Interviewer: The target is an acyltransferase from Bacteroidota, possibly a single domain of it: MMINVTPIKRFHVGNHGIIEEHSVVNNGVGDILVRDNSLIGLRNTIIEPITIGNNAIIAQNVAFSGLNRNYENINCSIQKKDVSTAPTKIKDECWIGTKAVITTGLTVGKHSIIAAESVVTKDIPNYCIAAGNPASIIKKQNGNTKRWEKI

The starting binder is a nanobody of 126 residues: EVQLVESGGGLVQPGGSLRLSCAASGRTVRIYAMAWYRQAPGKGRELVAGIIFTSFIEYADSVKGRFTISRDNAKNTLYLQMNSLRPEDTAVYYCAAIDALIGYVNLDDEKSYTYWGQGTLVTVSS

Folding the sequences together gives this model.
């Protein structure tokens, strides 16, 4: 495991947090904050700002890609520019599957699952299962019945 | 390096109840999802119920309303409460777990499960 920690930005892993071998974690661009009981699996590279909630799992070989991190041009509003620098947010109890690709700056909502090898290009709501390239929502929890339903 | 040990199987009359337990040991931080599978004589294994952490739960249609899966992460134990048992519930029941690093999230695909117990027999008959 390679961890490159600078004093200017925060790096935090909560209680019982685990970062597995061959992962690269570098807070040079921004804060890297991992809350309690979360697992970052093998061979992950985290060099973009990120927050990971409680009880979340990032499986192995997940990529946090900034494919369009510079798509905000100088003519964009300041508000859009601020959003493009916001950290990637993986909320509580998410499972990000092996070899998934998450575009940086997005939010994966709590209790949501990203299927293996999916490419996530937009925010994922709470209580969803998303799959594919580009990823789409294939199941949601019904708020009334609490059942997981195919869409 | 995770080991699963089931208990609680036995002989019960139709309409009766049993509670199965599955104790997990070893590197249990690796366990993201757990499930109960069953195999009736001469048949393939089928999902009974699966759970991710303590809240994302799926049941086979044949057991909905009769069986309840639960998980106690502090004790590393998976439970199956089986009520209103029927003769067709007779099977060997297996505890299974998905290693978090494998990354497949299909609870009813038995190939997603890395760890399996040896099973506990449930017989429902008069």

Where does it sit?

Designer: Its three CDR loops cover target strands bearing Trp95, Ile113 and Ile129, and neighbouring loops bearing Ile57 and Glu93. The structures are predictions, and every binding outcome is inferred from them, not measured. Numbering runs sequentially along each chain, without an antibody scheme. Each mutant is compared with the best design so far, the template, and edits always name binder residues.

Interviewer: What does p.Phe56Tyr do in CDR2?

Designer: Phe56 rests against target Ile113, Ile129 and Trp148. The edit gives a predicted gain and enters the template. Tyrosine keeps those contacts and hydrogen-bonds to target Lys139, while the backbone of binder Ser55 bonds to target Trp148. The hydroxyl seems to add a polar partner without sacrificing ring packing.

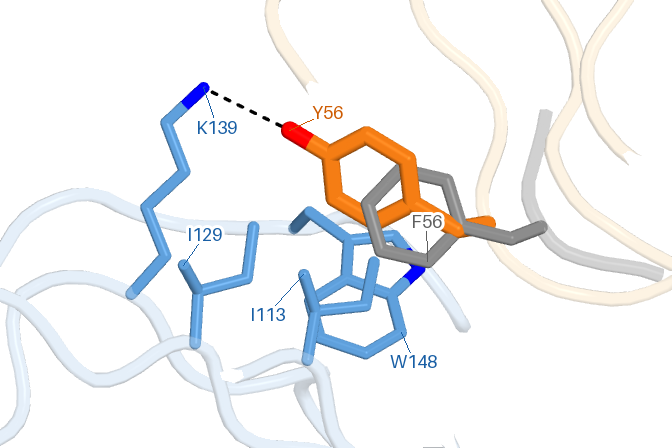
The p.Phe56Tyr edit, with the old side chain in gray, the new in orange, and target Ile113, Ile129, Lys139 and Trp148 in blue. Only one of the repeated predictions is pictured each time, with dashes for its possible hydrogen bonds; only those that persist from model to model count as bonds in the text.

Interviewer: And p.Phe53Ile with p.Tyr104Leu?

Designer: Phe53 in CDR2 contacts target Ile57, Glu93, Cys94 and Trp95, and Tyr104 in CDR3 meets target Ala116. The predicted loss is large, and the template stands. The mutant has no reliable placement. Losing two rings may remove too much packing, but neither edit can be singled out.

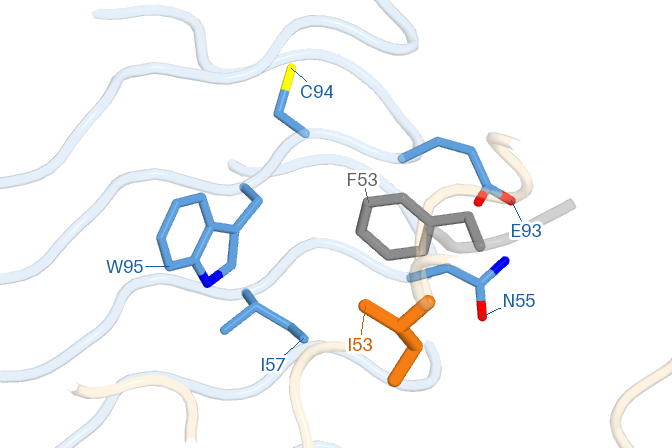
The p.Phe53Ile edit beside target Ile57, Glu93, Cys94 and Trp95.

Interviewer: What about p.Gly103Tyr?

Designer: This CDR3 glycine only brushes the target, near Trp95, Thr98 and Ala116. A large predicted loss follows, with no dependable pose, so glycine stays. There may be no room for a ring, or the loop may need glycine's flexibility.

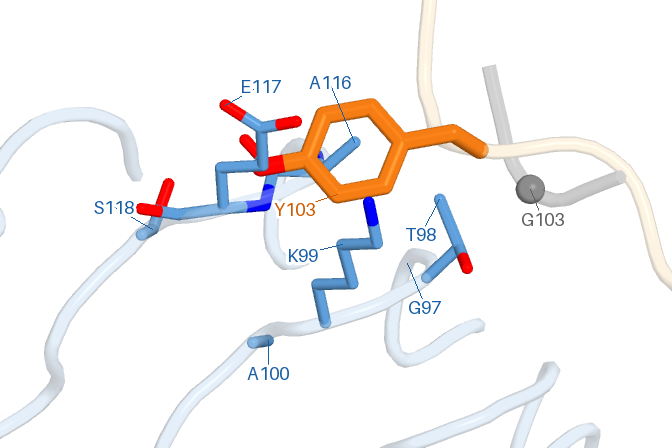
The p.Gly103Tyr mutant laid onto the template's pose, near target Gly97, Thr98 and Ala116.

Interviewer: How do p.Phe53Leu and p.Val105Trp fare together?

Designer: Phe53 still lies on the target patch around Glu93, and Val105 in CDR3 touches target Trp95 and Ile113. Together they bring a predicted gain, and both carry forward. Leu53 keeps target Glu93 and Cys94, Trp105 keeps valine's partners, and binder Thr54 gains a hydrogen bond to target Glu93, though some CDR3 contacts disappear. The indole may cover the hydrophobic strands better, but the credit belongs to the pair.

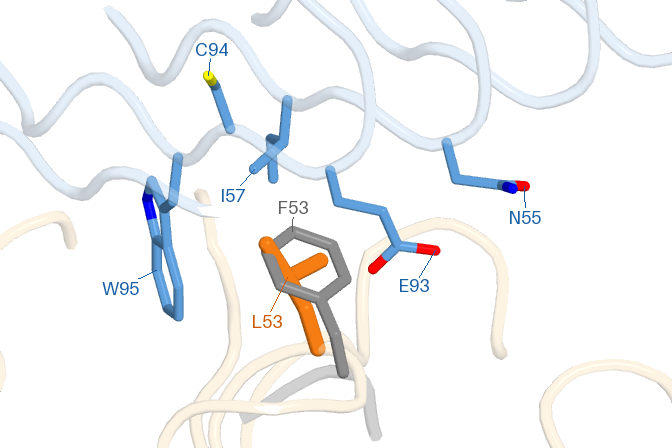
The p.Phe53Leu edit with target Ile57, Glu93, Cys94 and Trp95.

Interviewer: Take p.Ile52Thr with p.Tyr104His.

Designer: Ile52 in CDR2 sits against target Trp95 and Ile113, while Tyr104 now just grazes target Glu117. This mutant shows a large predicted loss and is set aside. Its placement is uncertain. A smaller, polar threonine may suit that greasy patch poorly, although the histidine could also be responsible.

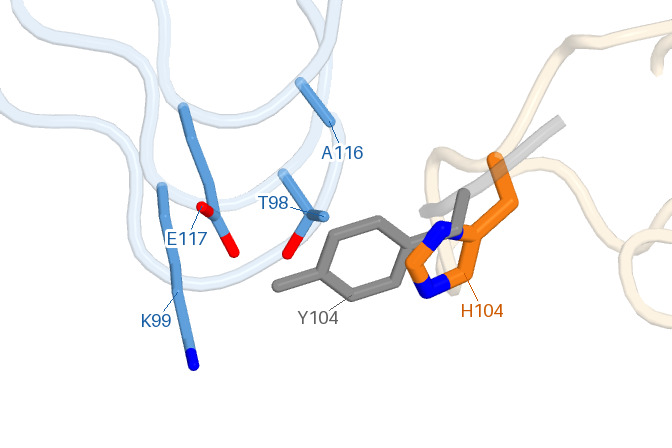
The p.Tyr104His edit near target Thr98, Lys99, Ala116 and Glu117.

Interviewer: And p.Ala33Met with p.Gly103Leu?

Designer: Ala33 in CDR1 contacts target Trp95, and Gly103 skims target Thr98 and Ala116. The result is a large predicted loss, so neither is kept. No convincing pose emerges. Both edits add bulk close to the target, which suggests crowding at either or both positions.

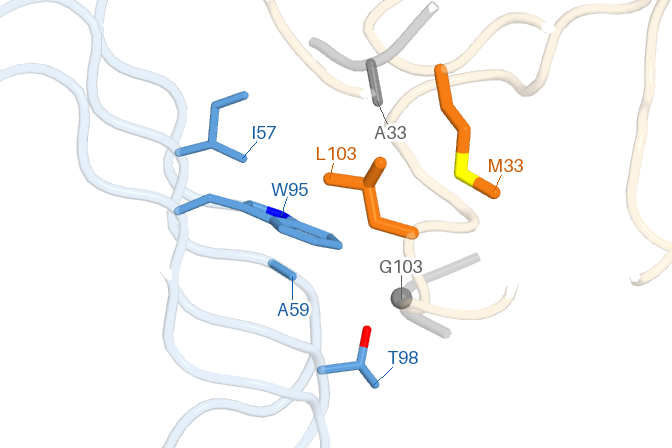
The p.Ala33Met and p.Gly103Leu edits among target Ile57, Ala59, Trp95 and Thr98.

Interviewer: What happens with p.Arg30Trp?

Designer: Arg30 in CDR1 forms a salt bridge with target Glu20. Replacing it gives a predicted loss, leaving the template as it is. Tryptophan lies against target Ile18, Glu20 and Leu39, while binder Leu101 trades packing on target Leu42 and Gln60 for Glu20. Besides removing the charge pair, the bulky ring may disturb how CDR3 sits.

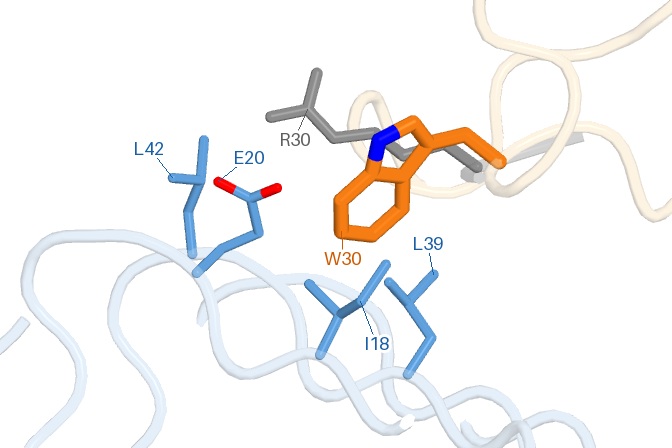
The p.Arg30Trp edit beside target Ile18, Glu20, Leu39 and Leu42.

Interviewer: What about p.Arg30Ile with p.Tyr104Asn?

Designer: Arg30 has that same salt bridge, and Tyr104 hardly reaches target Glu117. The pair yields a predicted gain and becomes the template. Ile30 makes only glancing contact, but Asn104 hydrogen-bonds to the backbone of target Ala116, and binder Tyr32 to that of target Ala56. These bonds may outweigh the lost salt bridges, including one from binder Glu58 to target Lys139, though this mutant cannot separate the two edits.

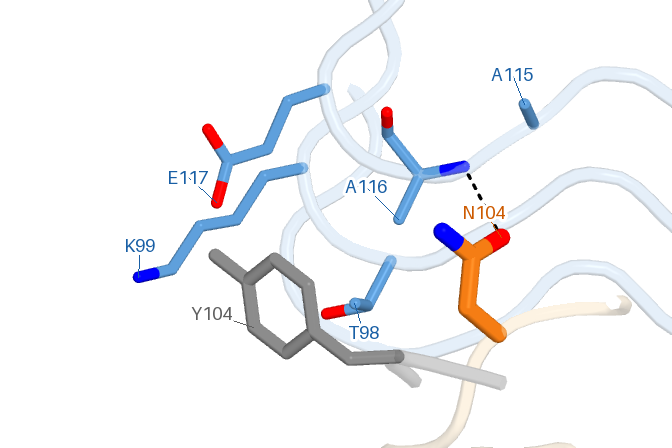
The p.Tyr104Asn edit near target Ala115, Ala116 and Glu117.

Interviewer: How does p.Tyr32Asp compare?

Designer: Tyr32 in CDR1 leans on target Ala56, Ile57 and Trp95 and hydrogen-bonds to the target backbone from Asn55 to Ile57. Aspartate causes a large predicted loss and is dropped. The binder cannot be placed with confidence, plausibly because a short, charged side chain is a poor neighbour for this hydrophobic surface.

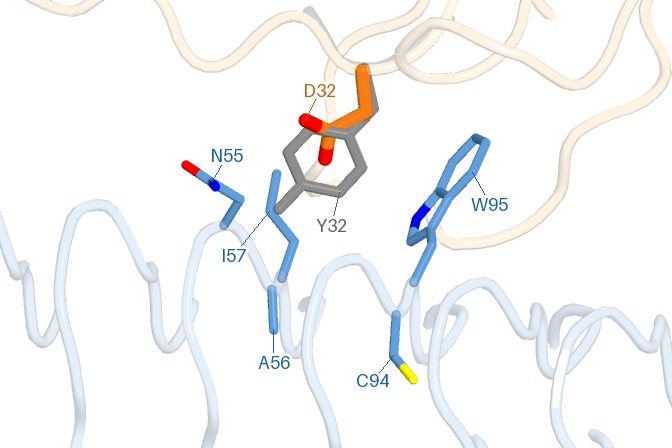
The p.Tyr32Asp mutant laid onto the template's pose, with target Asn55, Ala56, Ile57 and Trp95.

Interviewer: And p.Asn104Ala?

Designer: Asn104 touches target Ala116 and bonds to its backbone. The predicted loss is large, so asparagine remains. Alanine merely grazes target Trp95, and binder Tyr32 and Ala33 lose target Ala56 and Trp95, respectively. The amide probably anchors CDR3 in a way that also helps seat CDR1.

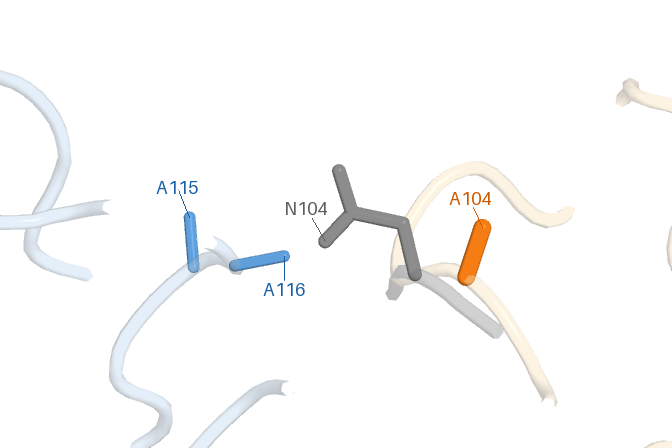
The p.Asn104Ala edit beside target Ala115 and Ala116.

Interviewer: What does p.Ile98His do?

Designer: Ile98 in CDR3 rests on target Trp95. Histidine brings a large predicted loss and is not retained. It finds no stable target contact, and binder Arg27 loses its salt bridge to target Glu20. A polar ring here may unsettle the neighbouring loops.

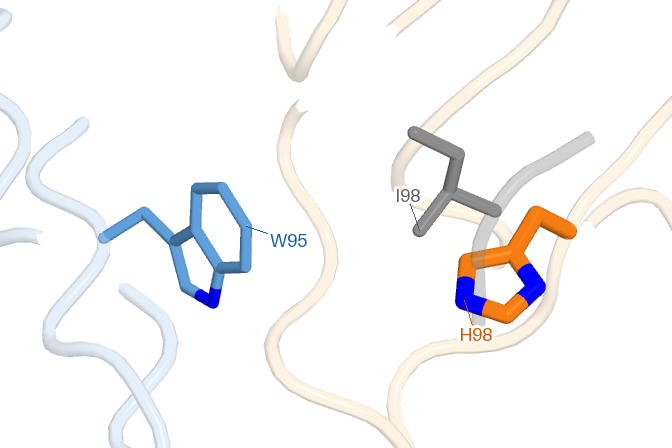
The p.Ile98His edit next to target Trp95.

Interviewer: Suppose p.Leu53Phe and p.Trp105Val restore those starting residues.

Designer: Leu53 touches target Glu93, and Trp105 now spans target Trp95, Ile113, Ala115, Ile129, Ile138 and Lys139. Reverting gives a predicted loss, so the template holds. Phe53 meets target Asn55 and Glu93, Val105 reaches only target Trp95 and Ile113, and binder Thr54 and Asn104 each lose a hydrogen bond. Reduced coverage of the strands is a likely cause, but again the edits come together.

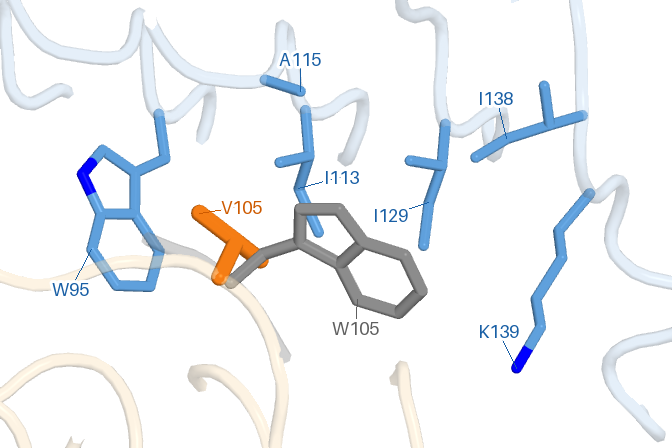
The p.Trp105Val edit among target Trp95, Ile113, Ala115, Ile129, Ile138 and Lys139.

Interviewer: And p.Ile52Phe with p.Asn104Val?

Designer: Ile52 contacts target Trp95 and Ile113, and Asn104 holds the backbone of target Ala116. A large predicted loss rules the pair out, and there is no trustworthy pose. Valine cannot make the amide's hydrogen bond, which might be enough given the alanine result. Phenylalanine may also crowd its site.

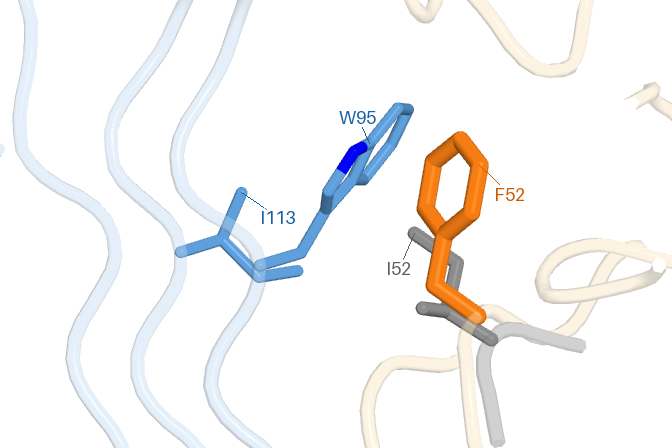
The p.Ile52Phe edit beside target Trp95 and Ile113.

Interviewer: What about p.Tyr56Leu?

Designer: Tyr56 lies against target Ile129, Lys139 and Trp148, hydrogen-bonding to the lysine. With leucine comes a large predicted loss and no settled placement, so tyrosine stays. Since phenylalanine also supports a pose, the aromatic ring appears to be the main need, with the hydroxyl a bonus.

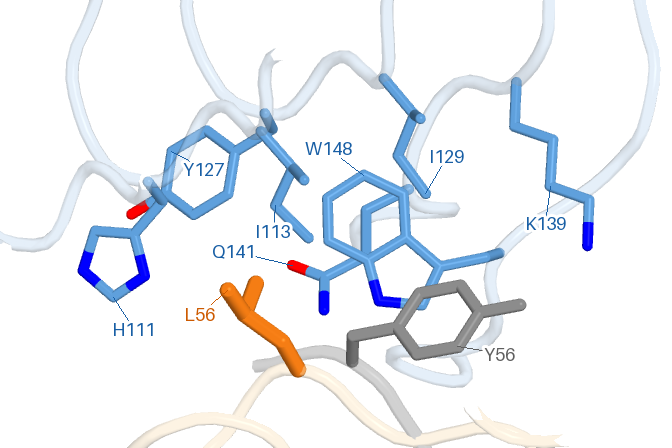
The p.Tyr56Leu edit near target Ile113, Ile129, Lys139 and Trp148.

Interviewer: How does p.Tyr32Met fare?

Designer: Tyr32 still bonds to the target backbone and contacts target Ala56, Ile57 and Trp95. Methionine produces a predicted gain and joins the template. It touches only target Ile57, while binder Leu53 regains target Cys94 and binder Ile98 loses target Trp95. These contacts do not readily explain the gain. Set beside aspartate, it suggests that hydrophobic character matters more here than tyrosine's hydrogen bonds.

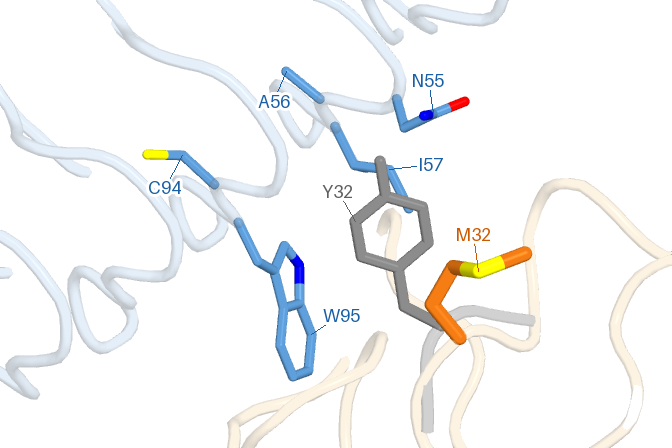
The p.Tyr32Met edit with target Asn55, Ala56, Ile57 and Trp95.

Interviewer: Which design ranks highest overall?

Designer: That methionine mutant, with a large predicted gain over the start and a confidently modelled interface. It carries p.Arg30Ile, p.Tyr32Met, p.Phe53Leu, p.Phe56Tyr, p.Tyr104Asn and p.Val105Trp, and reads: EVQLVESGGGLVQPGGSLRLSCAASGRTVIIMAMAWYRQAPGKGRELVAGIILTSYIEYADSVKGRFTISRDNAKNTLYLQMNSLRPEDTAVYYCAAIDALIGNWNLDDEKSYTYWGQGTLVTVSS

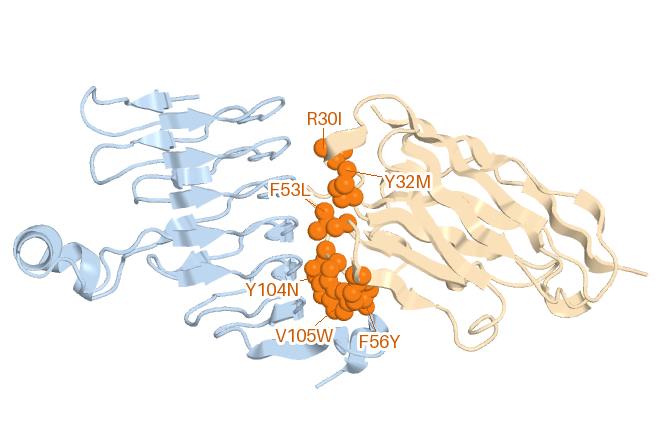
The whole final complex, with the target pale blue, the binder pale orange and side chains that differ from the start as orange spheres.

Interviewer: What does this target want from a binder?

Designer: The predictions favor hydrophobic cover over target Ile57, Trp95, Ile113 and Ile129, edged with hydrogen bonds. On the binder, single edits support methionine at 32, an aromatic ring at 56, preferably tyrosine, isoleucine at 98, and asparagine at 104 to reach the target backbone. Ala33, Ile52, Leu53 and the broad ring of Trp105 are favored too, though only on evidence from paired edits.

The predictions disfavor bulk at binder Gly103, tryptophan at 30, aspartate at 32, leucine at 56, histidine at 98 and alanine at 104. Salt bridges alone seem a poor guide, since the one between binder Glu58 and target Lys139 returns in several mutants with predicted losses.